Q: The target is SycE, a type III secretion chaperone from Chlamydiia: MIIEQDLKKLFQKLDHDQVLHLEVNENELEIKVFDGASKIFLTTRIYNGDNFIPKSVRNGIARKAPWSRASIKTFLSVNENQYRVDLNYLGLLQQMNAQSFALLMEDFARLAYGWRVYLDEQDQNDLIHVRV

The starting binder is an antibody Fv: VH: QVQLVQSGAEVKKPGASVKVSCKAFGYTFNIYYMHWVRQAPGQGLEWVGWIFFGDGSTRYAQKFQGRVTMTRDTSISTAYMELSRLRSDDTAVYYCAREELFDPEGLGSWGQGTMVTVSS VL: DIQMTQSPSSVSASVGDRVTIACQASQYIENFLNWYQQRPGKAPQLLIYAADKLQSGVPSRFSGSGSGTDFTLTINSLQPEDFATYYCQQGYSSFSTFGGGTKLEIK

Backbone model:
Amino acid sequence: MIIEQDLKKLFQKLDHDQVLHLEVNENELEIKVFDGASKIFLTTRIYNGDNFIPKSVRNGIARKAPWSRASIKTFLSVNENQYRVDLNYLGLLQQMNAQSFALLMEDFARLAYGWRVYLDEQDQNDLIHVRV
Amino acid sequence: QVQLVQSGAEVKKPGASVKVSCKAFGYTFNIYYMHWVRQAPGQGLEWVGWIFFGDGSTRYAQKFQGRVTMTRDTSISTAYMELSRLRSDDTAVYYCAREELFDPEGLGSWGQGTMVTVSS
Amino acid sequence: DIQMTQSPSSVSASVGDRVTIACQASQYIENFLNWYQQRPGKAPQLLIYAADKLQSGVPSRFSGSGSGTDFTLTINSLQPEDFATYYCQQGYSSFSTFGGGTKLEIK
């Protein structure tokens, strides 16, 4: 099970703490509510290098059109100091109920999975051609 | 170019179940949706649902919720659709169709269709 | 559920004619609208995605337009192979839906 199944407990924690960290398939998902609990921010790591971000990964995240069919709009961020790439979502919490929040979480996790598989493939192809 | 090949035609009685398969050929990653779309004789296209090949998550049209189950086997690149408690109005051609998670969008590859006939 | 309404349900036209087919969504779907062609006895084929982008291999006489709720498919200078049924489909929701179809018949 990837996403917490008891959404009532999740909402209670978010209402209290305003930031929540979950583990989904061994990856941390951060959920933050803010602006009077009217807005929600999701973030998760999709790539983490040891000591650099490969050119193949940078080229992969620079492509404009790999986004398709997901009904949610996400964006990437690069942390140069930690050699990581994150997937992020920012939206309106006030317009959600438990059902639409569950769908949001599933869609976000699916996009993150797709990015990880894609970027891992780009990284593996780069390693084949540029072994140290 | 991905090619989708479906299992053969089925004849079933009301109340039975049917399981249709769809095997993908060609270079693929598991980051795509396999949709199922049916078409009754002389009628339009009806979306049944999809399965995301990466994690097996699904979405079903409300009409089919509780009667349809979609699964996949990543080791043989095959998706399955099972429809239970069949009725005569489930008689249709059932298509699988693939949509990439990344562009291009839309159902770019379609199977040949599987005719399912439900009659007493 | 997002309802997709196509009009007309059928149209008769001659080779060389220009035809437009309309598709209307019951709510805002941005540009997540796809068009398909289905010839008799065949599986559907993707023509247009993202409202106005031509799928690879599709002739340039096909074009799509619109955003939000109102979309059109235009076929300029009809050819004999264009007599088929056309469907729109929204991919905005994770619960997709198709329009009812438009049958294009030779006059």

Where does it sit?

A: On a helical stretch from L103 to E121, and on a loop bearing R69 and K73. Binder residues are marked HC or LC for heavy or light chain, unmarked ones are the target's, and numbering is sequential along each chain. All structures and effects on binding here are computed predictions, with no laboratory measurement behind them. Each variant is compared with the parent, the best design so far.

Q: HC S57 hydrogen-bonds to R110, HC E100 has no stable contact, and HC L101 rests against L111 and G114. How does HC S57T/E100S/L101V look for binding?

A: Poor; predicted binding deteriorates sharply, and no reliable pose emerges. Valine may fall short of the helix, but any of the swaps could be responsible. The starting design remains the parent.

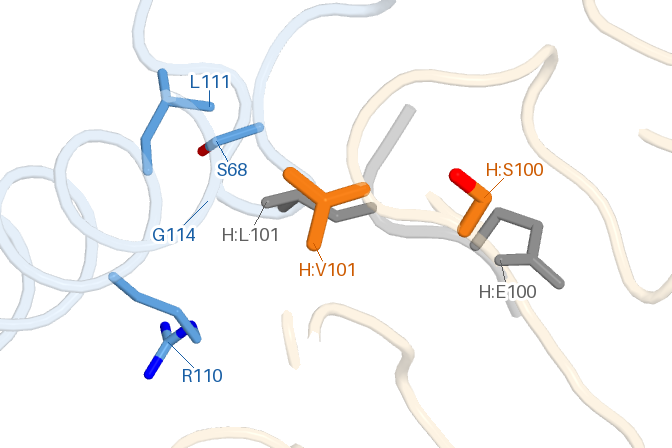
HC L101V and E100S, with old side chains gray, new ones orange, and target S68, R110, L111 and G114 blue. The close-ups each come from a single predicted structure, whose polar contacts are dashed; some don't hold up in repeat predictions, and the text doesn't count them.

Q: HC F52 in CDR-H2 lies against R110 and Y113, while LC F32 grazes R69 and A70. Does HC F52N/LC F32Y undermine what the parent does well?

A: Yes, it severely undermines predicted binding. The docking becomes uncertain. A small polar asparagine probably cannot replace the ring's broad packing surface, though the light-chain swap may contribute.

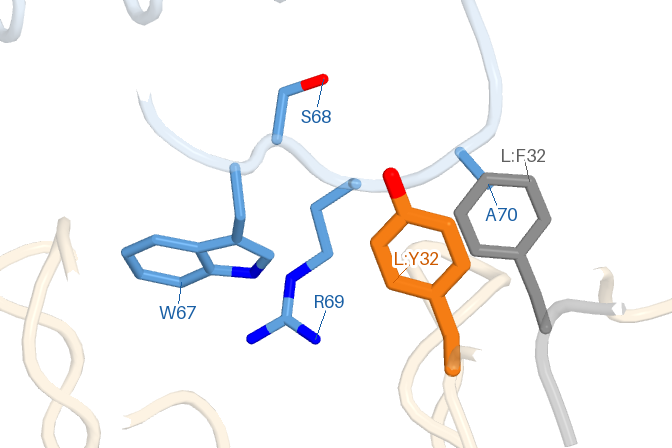
LC F32Y beside target W67, S68, R69 and A70.

Q: HC Y33 in CDR-H1 contacts R69 and R110. Is HC Y33F tolerated without loss of affinity?

A: No, predicted affinity drops, and the binder cannot be placed with confidence. Only a hydroxyl is removed, which suggests that it helps in this pose beside the arginines.

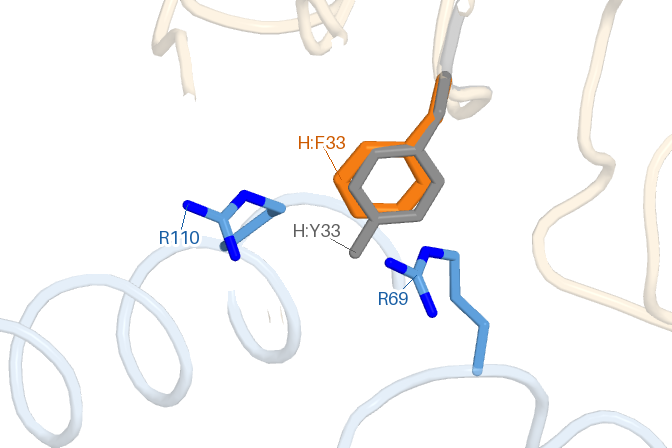
HC Y33F laid onto the parent's pose, near target R69 and R110.

Q: Suppose that swap comes with a change at HC L101, the CDR-H3 residue against L111 and G114. Does HC Y33F/L101I strengthen binding?

A: No, computed binding stays about the same, so the parent stands. The pose shifts, and neither new residue keeps a consistent contact. Isoleucine appears to offset the missing hydroxyl, but the contacts do not explain how.

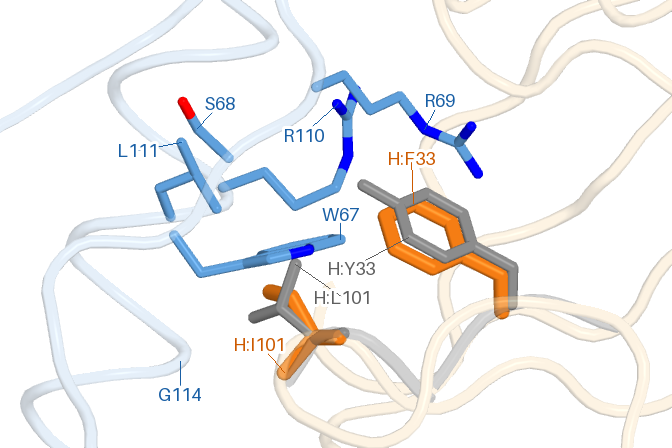
HC Y33F/L101I with target W67, R69, R110, L111 and G114.

Q: HC N30 only brushes Y113, and LC S94 in CDR-L3 skims R69 and D107. Is binding preserved in the HC N30R/LC S94R variant?

A: Preserved and improved, by prediction, making this the new parent. HC R30 forms a salt bridge with E121, and LC R94 leans on L103. HC F29 moves from E121 to Y118, LC F32 reaches K73, and HC R59 lets go of L103 and D107. Arginine's length and charge plausibly suit both acidic ends of the site, though neither swap can be credited alone.

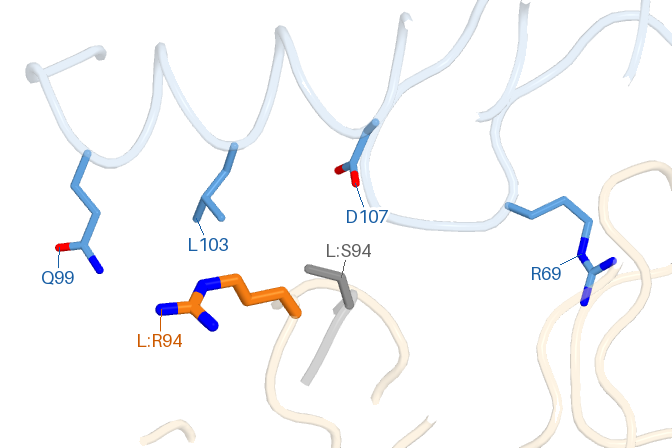
LC S94R with target R69, Q99, L103 and D107.

Q: HC S57 now makes only glancing contact with R110. Does HC S57T alone reduce how well the binder holds on?

A: Yes, the modelled hold is reduced. Threonine still just grazes R110, while HC I31 loses G114 and HC F29 regains E121. The added methyl may nudge the neighbouring loops without adding useful packing.

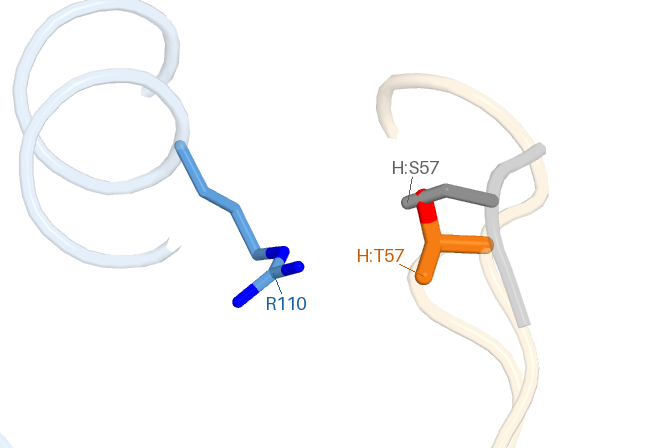
HC S57T beside target R110.

Q: HC Y27 has no lasting contact in this parent, whereas HC F102 in CDR-H3 nestles among K64, L111, W115 and Y118. How does HC Y27T/F102Y look for binding?

A: Poor; predicted binding falls steeply, with no dependable pose. A hydroxyl may be costly to bury in that largely hydrophobic patch, and losing the HC Y27 ring could also disturb CDR-H1.

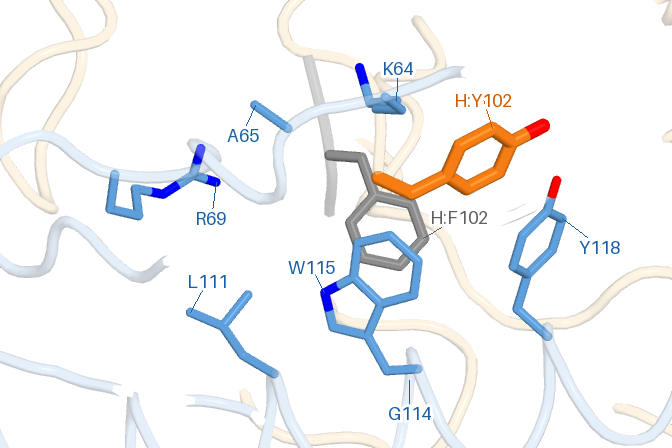
HC F102Y among target K64, L111, G114, W115 and Y118.

Q: HC I31 covers Y113, G114 and V117, HC F52 meets R110 and Y113, and HC Y27 has no regular partner. Does HC Y27F/I31R/F52I undermine the parent's strengths?

A: Yes, expected binding is much weaker, and the placement is unresolved. Putting a long, charged side chain on a nonpolar patch while removing a nearby ring probably spoils the fit, but the effects cannot be separated.

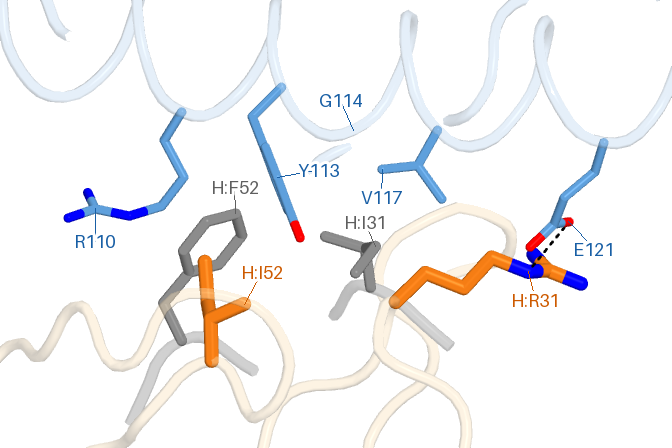
HC I31R and F52I with target R110, Y113, G114, V117 and E121.

Q: Neither HC M34 nor HC D55 consistently touches the target, and HC S57 brushes R110. Is HC M34I/D55L/S57T tolerated without loss of affinity?

A: Yes, and predicted affinity even improves, so all three swaps carry forward. HC L55 settles against R110 and Y113, HC T57 grazes E106 and R110, and HC I34 makes no stable contact. HC R30 loses its salt bridge, HC F29 returns from Y118 to E121, and LC F32 trades K73 for R69. Leucine's new packing is the likeliest benefit, since HC S57T alone hurts, but HC M34I may help indirectly.

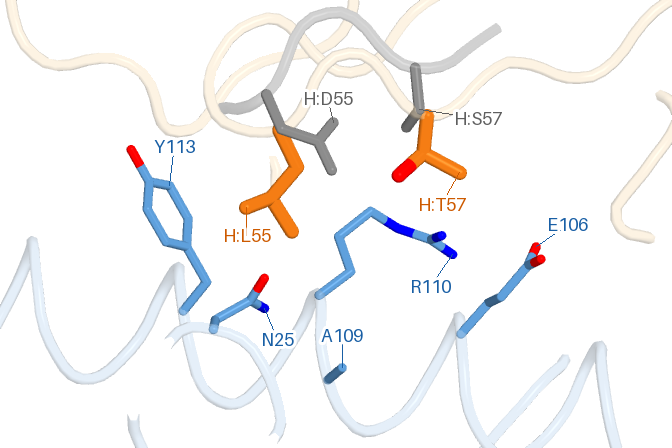
HC D55L and S57T with target N25, E106, R110 and Y113.

Q: Next door, HC G54 lightly touches Y113. Does HC G54N strengthen binding?

A: No, modelled binding gets far weaker. HC N54 does press on Y113, and new contacts appear with P66, W67 and R69, but HC I31 loses Y113, HC L55 loses R110 and LC F32 loses R69. Glycine may allow a tight turn or close approach that a side chain disrupts.

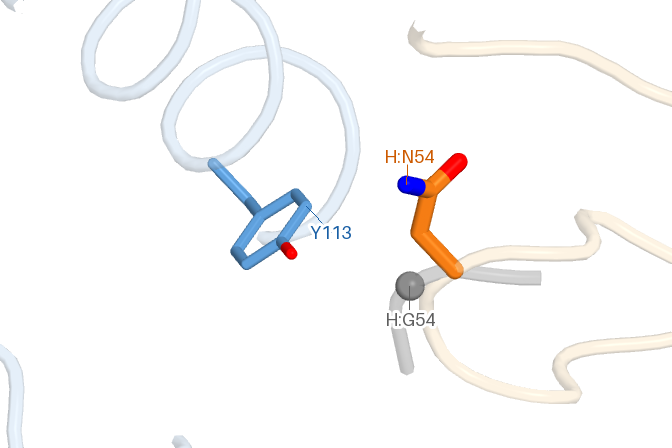
HC G54N beside target Y113.

Q: HC Y33 now packs against and hydrogen-bonds to R110, HC G54 skims Y113, and HC D103 forms a salt bridge with K64. Is binding preserved in HC Y33T/G54L/D103L?

A: No, it is predicted to be greatly reduced, and no trustworthy pose remains. The lost ring, glycine and negative charge are all plausible causes.

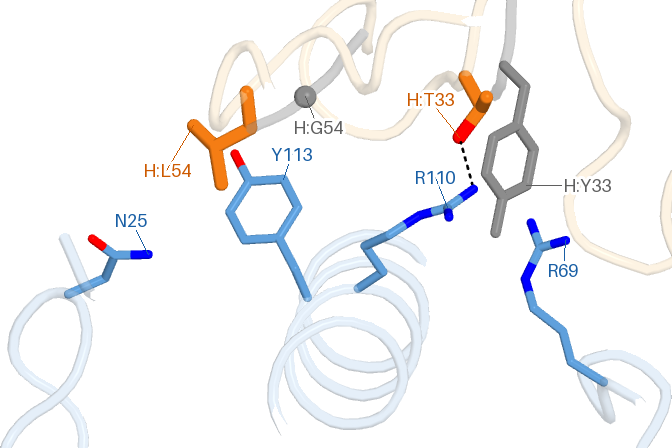
HC Y33T and G54L with target N25, R69, R110 and Y113.

Q: HC F29 rests on E121, HC F102 covers G114, W115 and Y118, and LC E30 pairs with K73. Does HC F29Y/HC F102Y/LC E30D loosen the binder's hold?

A: Yes, the computed hold is reduced. HC Y29 adds a hydrogen bond to E121, and R69 exchanges LC F32 packing for a bond to the LC G91 backbone. However, HC Y102 leaves the helix for W67, and LC D30 loses the salt bridge. The helical patch may again disfavor a hydroxyl, and aspartate may be too short for K73.

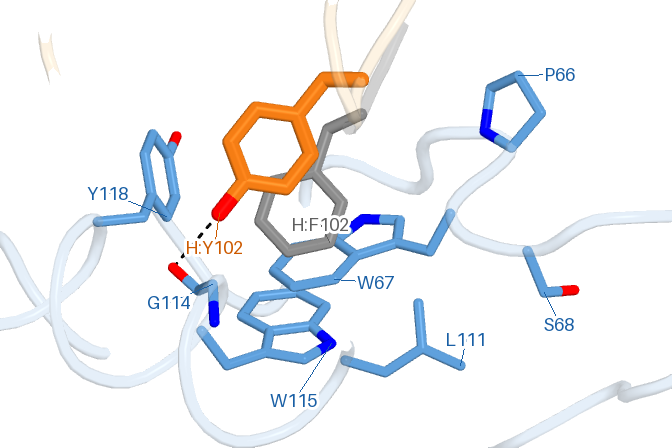
HC F102Y with target W67, G114, W115 and Y118.

Q: HC I31 contacts Y113, G114 and V117, HC L55 contacts R110 and Y113, and HC L101 sits over G114. How does HC I31V/L55Q/L101E look for binding?

A: Poor; predicted binding deteriorates greatly. HC V31 loses Y113, and HC E101 merely brushes L111. HC Q55 keeps Y113 and hydrogen-bonds to the N25 backbone, but gives up R110. The new bond apparently cannot repay the combined loss of hydrophobic packing.

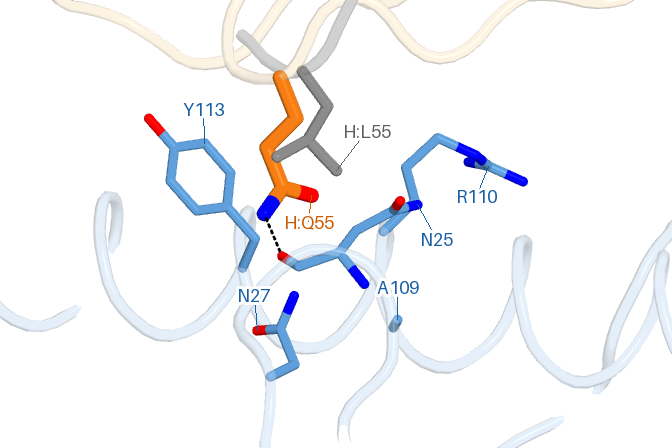
HC L55Q with target N25, R110 and Y113.

Q: HC F53 in CDR-H2 has no persistent contact with the target. Does HC F53P undermine what the parent does well?

A: No, it builds on it: predicted binding improves, and this becomes the parent. Proline has no stable contact either, but HC T28 takes over E121 from HC F29 and adds a hydrogen bond, while HC R30 meets V117 and LC F32 releases R69. The effect looks indirect, perhaps because proline restricts the loop to a favorable shape.

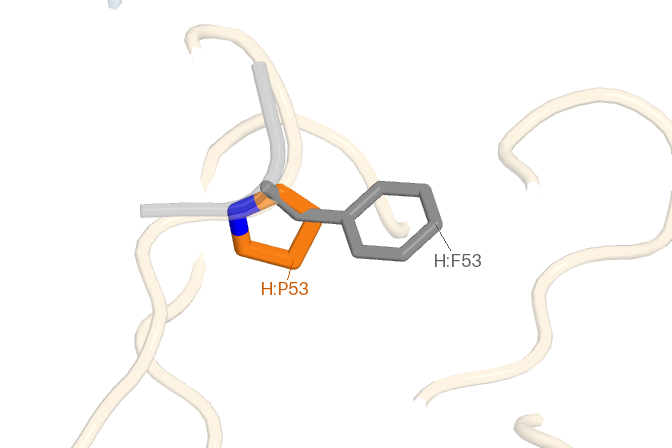
HC F53P, with no target residue near enough to draw.

Q: HC Y33 bonds to R110, HC F102 covers G114, W115 and Y118, and LC R94 now touches S71 and L103 and pairs with D107. Is HC Y33I/HC F102V/LC R94V tolerated without loss of affinity?

A: No, much of the predicted affinity is lost. HC I33 touches R110 without the hydrogen bond, HC V102 only grazes P66, and LC V94 keeps faint contacts but no salt bridge. These smaller side chains probably lack the reach and polar groups needed, though their shares of the loss are unknown.

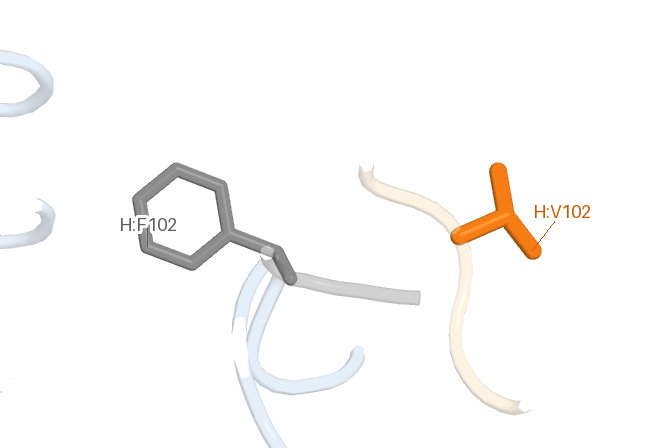
HC F102V, with the parent laid onto the new pose and no target residue near enough to draw.

Q: Which design comes out best overall?

A: The one carrying HC N30R/M34I/F53P/D55L/S57T and LC S94R, predicted to bind far better than the start, with a confidently modelled interface: VH: QVQLVQSGAEVKKPGASVKVSCKAFGYTFRIYYIHWVRQAPGQGLEWVGWIFPGLGTTRYAQKFQGRVTMTRDTSISTAYMELSRLRSDDTAVYYCAREELFDPEGLGSWGQGTMVTVSS VL: DIQMTQSPSSVSASVGDRVTIACQASQYIENFLNWYQQRPGKAPQLLIYAADKLQSGVPSRFSGSGSGTDFTLTINSLQPEDFATYYCQQGYSRFSTFGGGTKLEIK

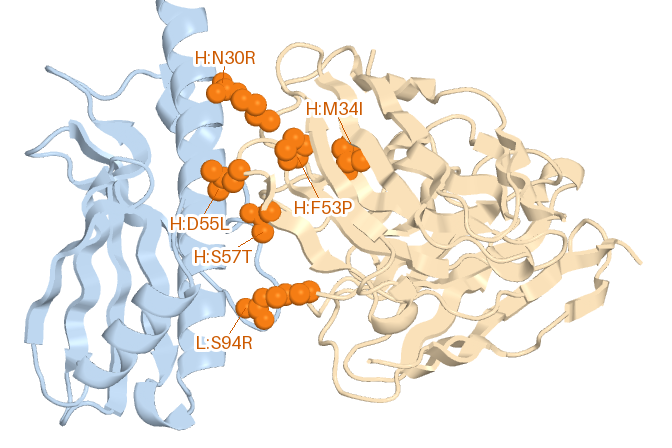
The whole final complex, with target pale blue, binder pale orange, and side chains that differ from the start as orange spheres.

Q: What does this target want from a binder?

A: The predictions favor hydrophobic cover along the helix: aliphatic HC I31 and HC L101 around G114, the plain ring of HC F102 against W115 and Y118, and HC F52 and HC L55 over R110 and Y113. HC Y33 adds packing and a hydrogen bond at R110. Around that core, they favor complementary charges, with HC E99 at R69, LC E30 at K73, HC R59 at E106 and LC R94 at D107. HC P53 and HC G54 seem to serve loop shape.

They disfavor a side chain at HC 54, tyrosine at HC 102, and smaller or charged replacements in the hydrophobic core, although most of that evidence comes from combined swaps.